# Single and paired edits to a 78-residue minibinder

The target was a 4'-phosphopantetheinyl transferase family protein from *Blattabacterium cuenoti*.

Target sequence: MSRNKKKIFYDKNRKPFLMDPKKYISFSHSYERTAVAVSCSKIGIDIERVRTDKKIITIQQRFIRKDESIFILPNYEEDYLHIIWGIKESLYKLVGGLYYSFINHYKVSPFYLHKEDCVSCWIINNSHSQKFSAFYKKIENHYLVYIIDK

Starting binder sequence: EKEYEIERAEREGDMEFYWLKYDGEDEPLFSIIKHGDVAVLVFSDVDDEEREELAEFAAALEEFFFDDDDEEFFIEEE

Computed backbone of the complex, before any changes:
């Protein structure tokens, strides 16, 4: 079962890829967990452990837009922040790190926690935007988020 | 050469979740989320070297799990 198509290579930006041009790979790790995604579509993935010090709350001004803060429910603030962070990290990985500002280049549409299977999100770049679908799941003490570019 | 079994499986819409363990183990080693043409594998307690090996396993598993009929069986040369 050994084939060069299954071997992982890294480009100049250290993004993993497979020699099979029909397949895409992305991975992320946080503490004890590692997530790997493989697809025929471009993908970005992020997995992150919930910190006991709740640092995500103290740094939210670095990645949360004003139009995003309005739909974050106070009782679920940490959950929303982790999901939005994971979405923007996954979008960042999907485009190979091209757009660095989580406030200016990435936007998450309003969503109701656990009522929707799919969250709309966007990469915004000067005069145009591109829409993507994000999916999330909480696995014990980690948030998993992945984005598919179809 | 390694074998695993599905300990637990769930379906939520068009997503399928599988918890797998290595044959003879008591607890899951990893889980798989099958979502359309996407396979996501989640592992615990792996170092950097193991991570790359598992990522290659995930790439192979996606082909097997989705049963791509276009894949052909060829005899490999060493």
């Amino acid at each position: 079962m050994s084939r060069n198509k299954k071997k992982i290579f890294y480009d100049k930006n250290r993004k993993p890829f497979l020699m099979d041009p029909k397949k895409y790979i992305s991975f992320s790790h946080s503490y004890e967990r590692t997530a790997v995604a493989v697809s025929c579509s471009k993908i970005g993935i992020d997995i992150e452990r919930v910190r006991t010090d709740k640092k995500i709350i103290t740094i939210q001004q670095r990645f949360i837009r004003k139009d995003e803060s309005i739909f974050i429910l106070p009782n679920y603030e940490e959950d929303y922040l982790h999901i939005i962070w994971g979405i923007k990290e996954s979008l960042y990985k999907l485009v190979g790190g091209l757009y660095y500002s989580f406030i200016n280049h990435y936007k998450v549409s309003p969503f109701y926690l656990h009522k929707e299977d799919c969250v709309s999100c966007w990469i915004i770049n000067n005069s145009h935007s591109q829409k993507f679908s994000a999916f999330y799941k909480k696995i014990e003490n980690h948030y998993l988020v992945y984005i598919i570019d179809k | 050469e390694k074998e695993y079994e599905i300990e637990r499986a769930e379906r939520e819409g068009d997503m399928e979740f599988y918890w797998l363990k290595y044959d003879g183990e008591d607890e899951p080693l990893f889980s798989i989320i099958k979502h359309g043409d996407v396979a996501v594998l989640v592992f615990s307690d792996v170092d950097d070297e193991e991570r790359e090996e598992l990522a290659e396993f995930a790439a192979a598993l996606e082909e097997f799990f989705f049963d791509d009929d276009d894949e052909e069986f060829f005899i490999e040369e060493e």

All structures and effects on binding were computational predictions, not measurements.

## Step 1: Val46→Ala

Where Val46→Ala was made, predicted affinity climbed, and the variant became the template for further edits. Neither side chain at this loop position touched the target consistently, so the benefit was probably indirect. Binder Glu52 gained a hydrogen bond to target Tyr10, and binder Glu12 no longer lay near the like-charged target Asp117.

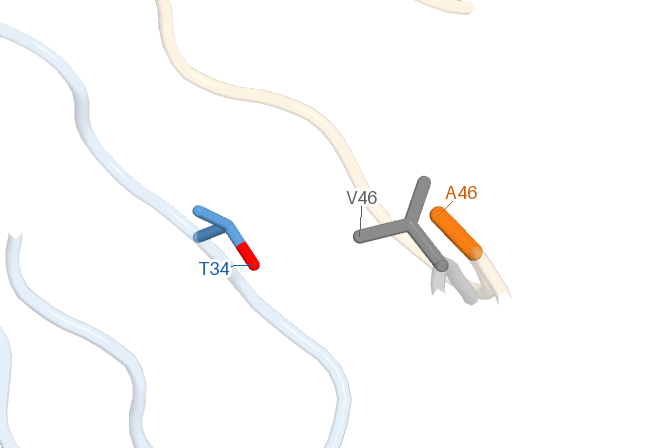
Val46→Ala near target Thr34, with the old side chain in gray, the new in orange and the target in blue. Each close-up shows one of several predicted models, with close polar atoms joined by dashes; some don't hold up in repeat predictions, and the text doesn't count them.

## Step 2: His35→Leu

Once His35→Leu was in the sequence, computed affinity was far lower, and the template was retained. In the binder's third strand, histidine had rested against target Phe135 and Tyr146 and hydrogen-bonded to the latter. The variant could not be placed reliably, perhaps because leucine offers neither a flat ring nor a polar group.

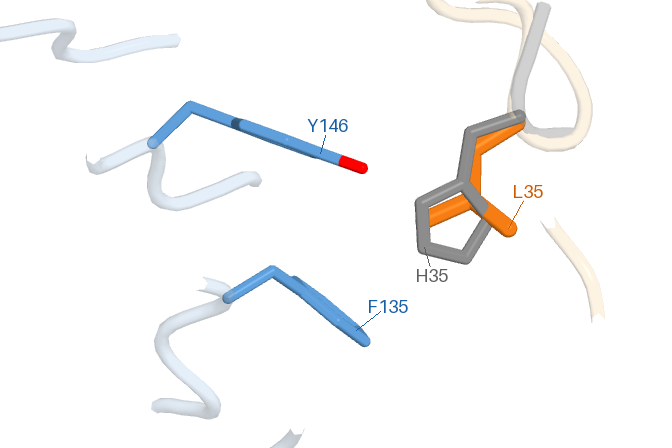
His35→Leu beside target Phe135 and Tyr146.

## Step 3: Ser44→Ile

With Ser44→Ile, recognition of the target was predicted to deteriorate, and the edit was dropped. This fourth-strand serine had hydrogen-bonded to target Arg33, whereas isoleucine only leaned on target Glu32 and Arg33. The binder shifted, possibly to accommodate the bulk, and its Arg51 stopped packing against target His29.

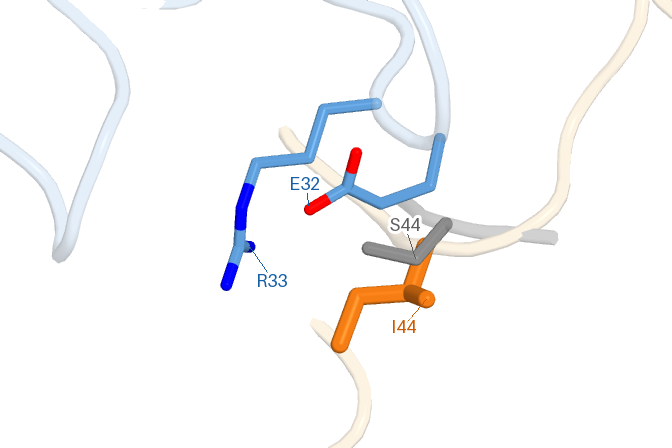
Ser44→Ile with target Glu32 and Arg33.

## Step 4: Phe43→Leu

Where Phe43→Leu was made, modelled affinity fell steeply, so phenylalanine stayed. Leucine preserved this fourth-strand position's backbone hydrogen bonding and packing with target Thr34, so local contacts did not explain the loss. The binder moved, however, losing packing between its His35 and target Tyr146, which suggested that the aromatic ring helped set its orientation.

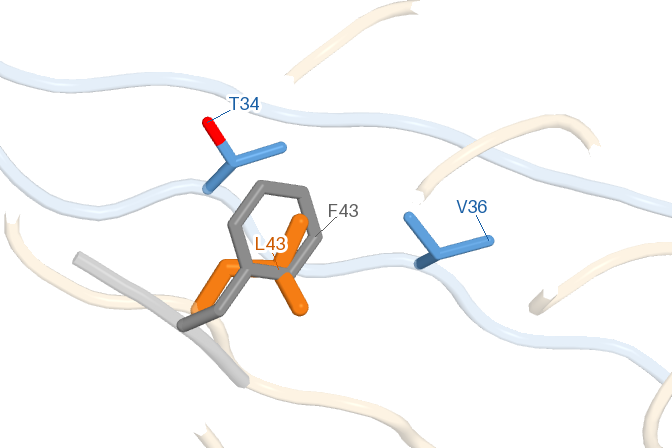
Phe43→Leu near target Thr34 and Val36.

## Step 5: Phe64→Met

Once Phe64→Met was present, expected affinity was lower, and the template stood. Neither residue at this helix position engaged the target steadily. Although some contacts formed elsewhere, binder Glu56 lost its hold on target Lys5 and Lys6, hinting at an indirect effect on the seating of the helix.

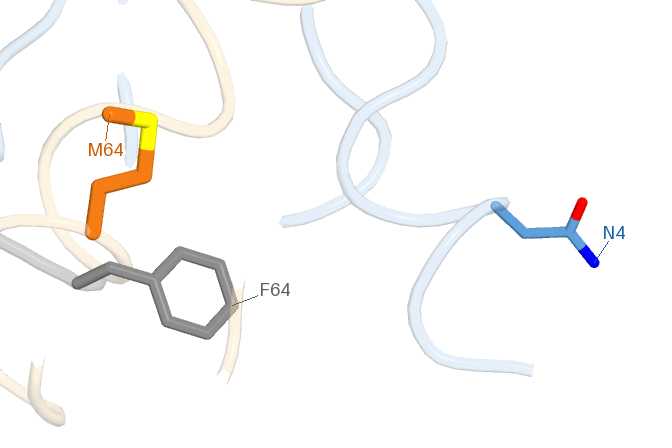
Phe64→Met with target Asn4.

## Step 6: Leu41→Val

With Leu41→Val, recognition was predicted to improve, and the edit entered the template. Both residues paired their fourth-strand backbone with target Val36. Valine's preference for strands may have steadied this pairing. Nearby, binder Val38 reached target Ile43 and binder Val40 exchanged target Ala37 for Leu144, although hydrogen bonds to target Arg33 and Thr34 were lost.

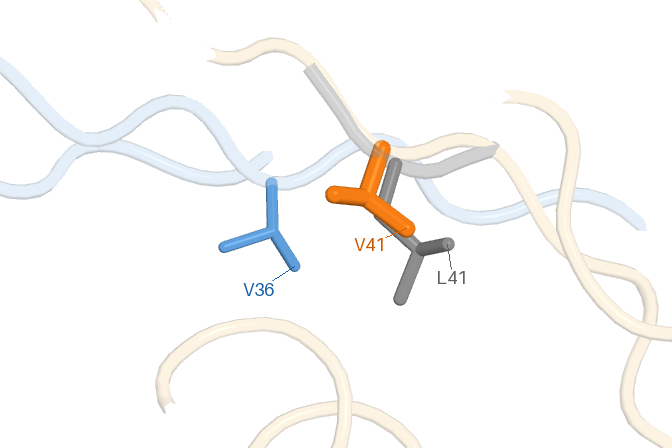
Leu41→Val alongside target Val36.

## Step 7: Phe43→Lys

Where Phe43→Lys was made, computed affinity declined, and the edit was discarded. Lysine kept the backbone pairing with target Thr34 but lost phenylalanine's packing against it. As with leucine, the binder changed position, consistent with a role for the ring in orienting the strand.

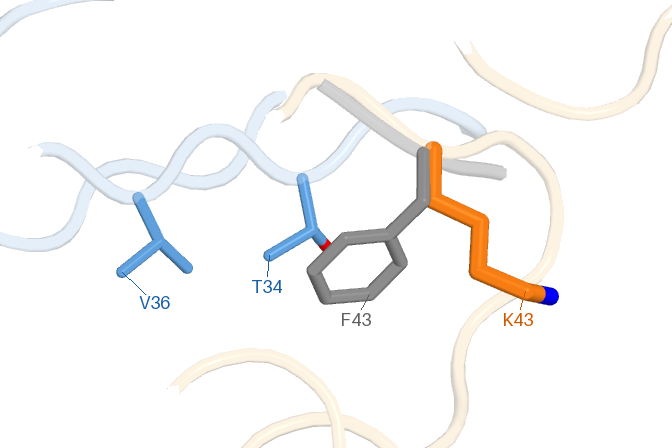
Phe43→Lys near target Thr34 and Val36.

## Step 8: Asp37→Ala/Glu62→Leu

Once Asp37→Ala/Glu62→Leu was in the sequence, predicted affinity was higher, and both edits were carried forward. In a binder loop, Ala37 gave up aspartate's side-chain hydrogen bonds to target Ser39 and Ser41 but kept the backbone bond to Ser39.

In the helix, binder Glu62 had formed a salt bridge with target Lys23 and touched target Val38, whereas Leu62 lay across target Val36, Ala37 and Val38. Covering this nonpolar patch plausibly outweighed the lost polar contacts, although neither edit was tested alone.

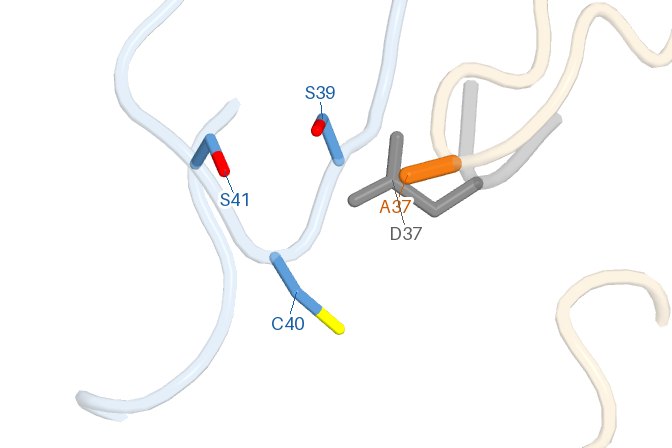
Asp37→Ala with target Ser39, Cys40 and Ser41.

## Step 9: His35→Lys

With His35→Lys, recognition was expected to deteriorate sharply, and histidine was kept. In this template it contacted target Phe135, Tyr146 and Ile148 and hydrogen-bonded to Tyr146, while lysine retained only Phe135. Backbone bonds from binder Ala37 and Ala39 to target Ser39 and Val38 also disappeared. A flexible, charged chain apparently suited this largely nonpolar surface poorly.

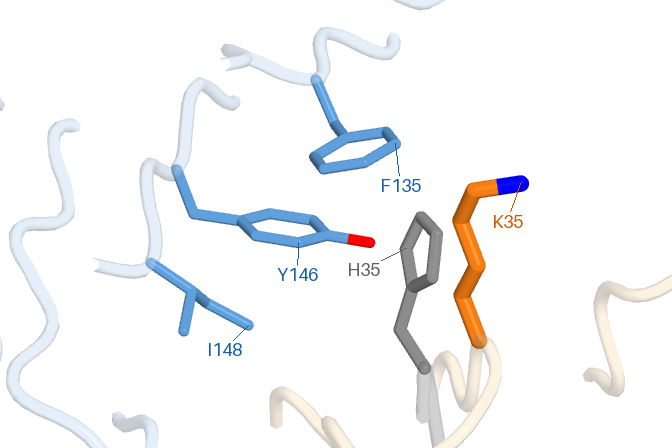
His35→Lys beside target Phe135, Tyr146 and Ile148.

## Step 10: Ala60→Pro

Where Ala60→Pro was made, modelled affinity dropped, leaving the template unchanged. Alanine had sat against target Lys7, which proline only grazed. Lacking an amide hydrogen, proline may have distorted the binder's helix, whose Arg51 also lost its hydrogen bond to target His29.

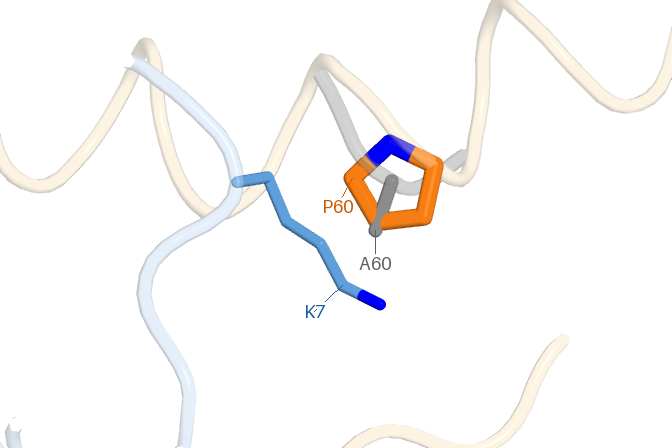
Ala60→Pro next to target Lys7.

## Step 11: Arg51→Tyr/Ala55→Val

Once Arg51→Tyr/Ala55→Val was in the helix, computed affinity was lower, and neither edit was adopted. Tyrosine lay against target Phe27 and His29 but lacked arginine's hydrogen bond to His29 and contact with target Thr34. Valine kept alanine's contact with target Phe27 and added Ile8 and Val36. The extra nonpolar contact seemingly did not compensate, although this step could not separate the edits.

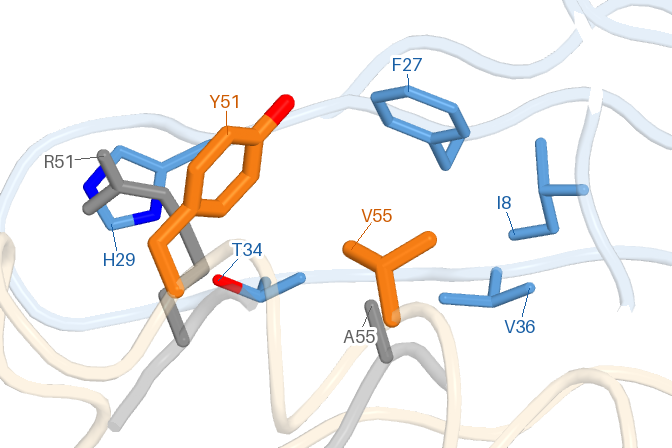
Arg51→Tyr/Ala55→Val with target Ile8, Phe27, His29, Thr34 and Val36.

## Step 12: Lys34→His/Glu63→Asn

With Lys34→His/Glu63→Asn, recognition was predicted to deteriorate greatly, and the pair was dropped. Binder Lys34, in the third strand, had made no lasting target contact. The helix's Glu63 had formed a salt bridge with target Lys7 and touched target Leu18, while lying near the like-charged target Asp20. Asparagine removed that charge, but no dependable placement emerged from which to assign a cause.

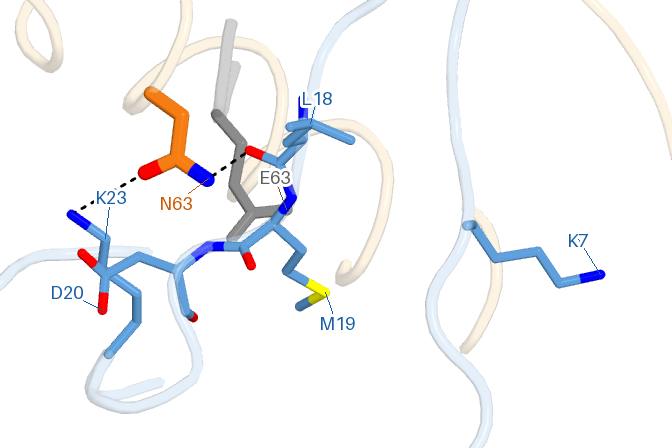
Glu63→Asn with target Lys7, Leu18, Asp20 and Lys23.

## Step 13: Val42→Ala

Where Val42→Ala was made, expected affinity plunged, and valine was retained. It had reached from the fourth strand to target Ile139 and Leu144, whereas alanine made only backbone hydrogen bonding with target Thr34. The binder shifted, and its His35 lost hold of target Tyr146. A methyl group was probably too small to anchor the strand on this hydrophobic patch.

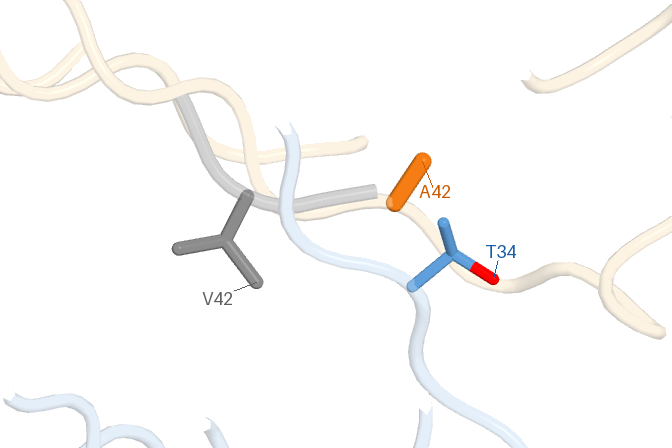
Val42→Ala near target Thr34, with the old binder laid onto the new pose.

## Step 14: His35→Asp

Once His35→Asp was present, predicted affinity was far lower, and the template stood. No trustworthy bound arrangement was found. Short, charged aspartate presumably could not replace the ring against target Phe135, Tyr146 and Ile148. Together with leucine and lysine, it suggested that this site required both histidine's shape and its hydrogen bond.

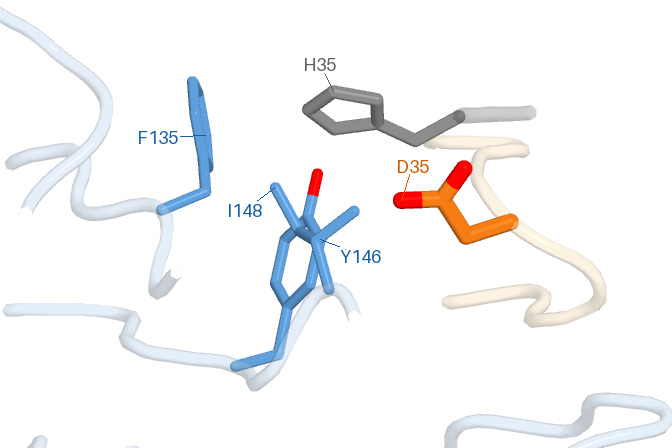
His35→Asp beside target Phe135, Tyr146 and Ile148, with the variant laid onto the earlier design's pose.

## Step 15: Phe17→Ile/Val42→Ala

With Phe17→Ile/Val42→Ala, modelled recognition deteriorated severely, and both edits were discarded. In the second strand, binder Ile17 met target Lys137, where phenylalanine had lacked a steady partner. Binder Ala42 merely brushed target Thr34, Ala35 and Ile139 and no longer reached Leu144. Val42→Ala alone had caused a large predicted loss, and Phe17→Ile did not rescue it.

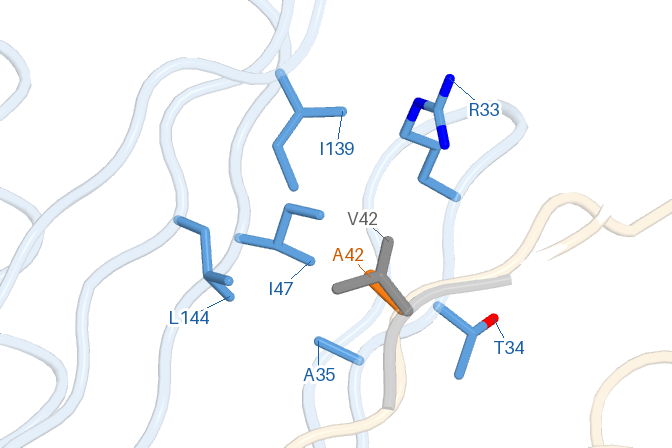
Val42→Ala with target Thr34, Ala35, Ile139 and Leu144.

## Step 16: Lys34→His

Where Lys34→His was made alone, computed affinity fell sharply, so lysine stayed. Unlike lysine, the new histidine engaged target Phe135 and hydrogen-bonded to target Tyr146. The binder moved, and its His35 lost both packing and hydrogen bonding with Tyr146, suggesting that the new ring had displaced its neighbor. This edit alone could therefore have accounted for the result of step 12.

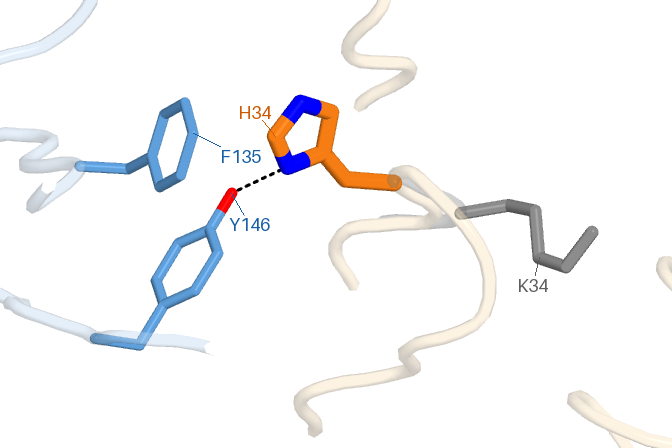
Lys34→His beside target Phe135 and Tyr146.

## Step 17: Arg51→Tyr

Once Arg51→Tyr alone was in the sequence, predicted affinity was lower, and the template was retained. As in step 11, tyrosine met target Phe27 and His29 but lost the His29 hydrogen bond and the contact with target Thr34. Binder Asp45 again lost its hydrogen bond to Thr34. Arginine thus appeared to support a polar network that aromatic packing could not replace.

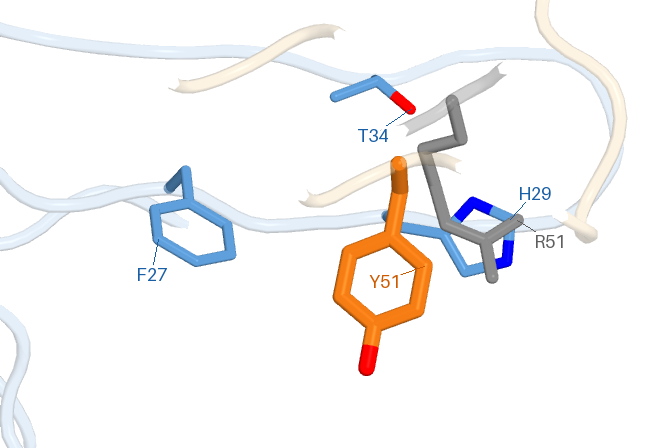
Arg51→Tyr with target Phe27, His29 and Thr34.

## Val46→Ala/Leu41→Val/Asp37→Ala/Glu62→Leu

The best design combined the edits of steps 1, 6 and 8. It was predicted to bind far better than the starting binder, with a confidently modelled interface.

Final sequence: EKEYEIERAEREGDMEFYWLKYDGEDEPLFSIIKHGAVAVVVFSDADDEEREELAEFAAALLEFFFDDDDEEFFIEEE

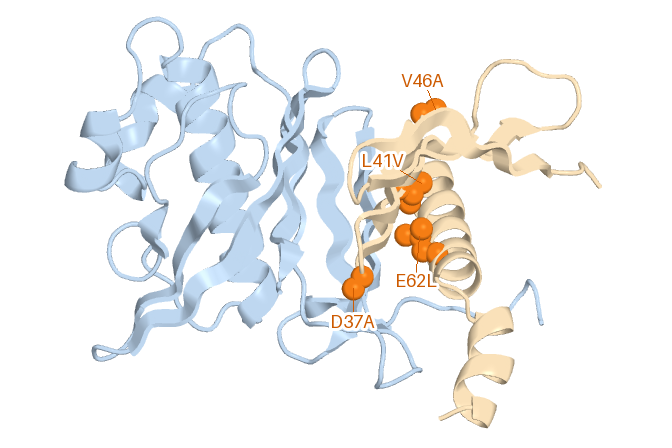
The final complex, with the target in pale blue, the binder in pale orange and side chains that differ from the start as orange spheres.

The predictions favored a binder strand whose backbone at positions 39, 41 and 43 paired with target Val38, Val36 and Thr34. Along that strand, they preferred valine at 41, enough nonpolar bulk at 42 to reach target Ile139 and Leu144, and phenylalanine at 43. In the preceding strand, binder His35 outperformed every replacement tried against target Phe135, Tyr146 and Ile148. In the helix, they favored hydrogen-bonding Arg51 opposite target His29 and, in combination with loop Ala37, hydrophobic Leu62 over target Val36 to Val38.

The predictions disfavored a competing histidine at binder position 34, isoleucine in place of the small, polar Ser44, and proline at helix position 60. Binder positions without steady target contacts also mattered, with alanine preferred to valine at 46 and phenylalanine to methionine at 64.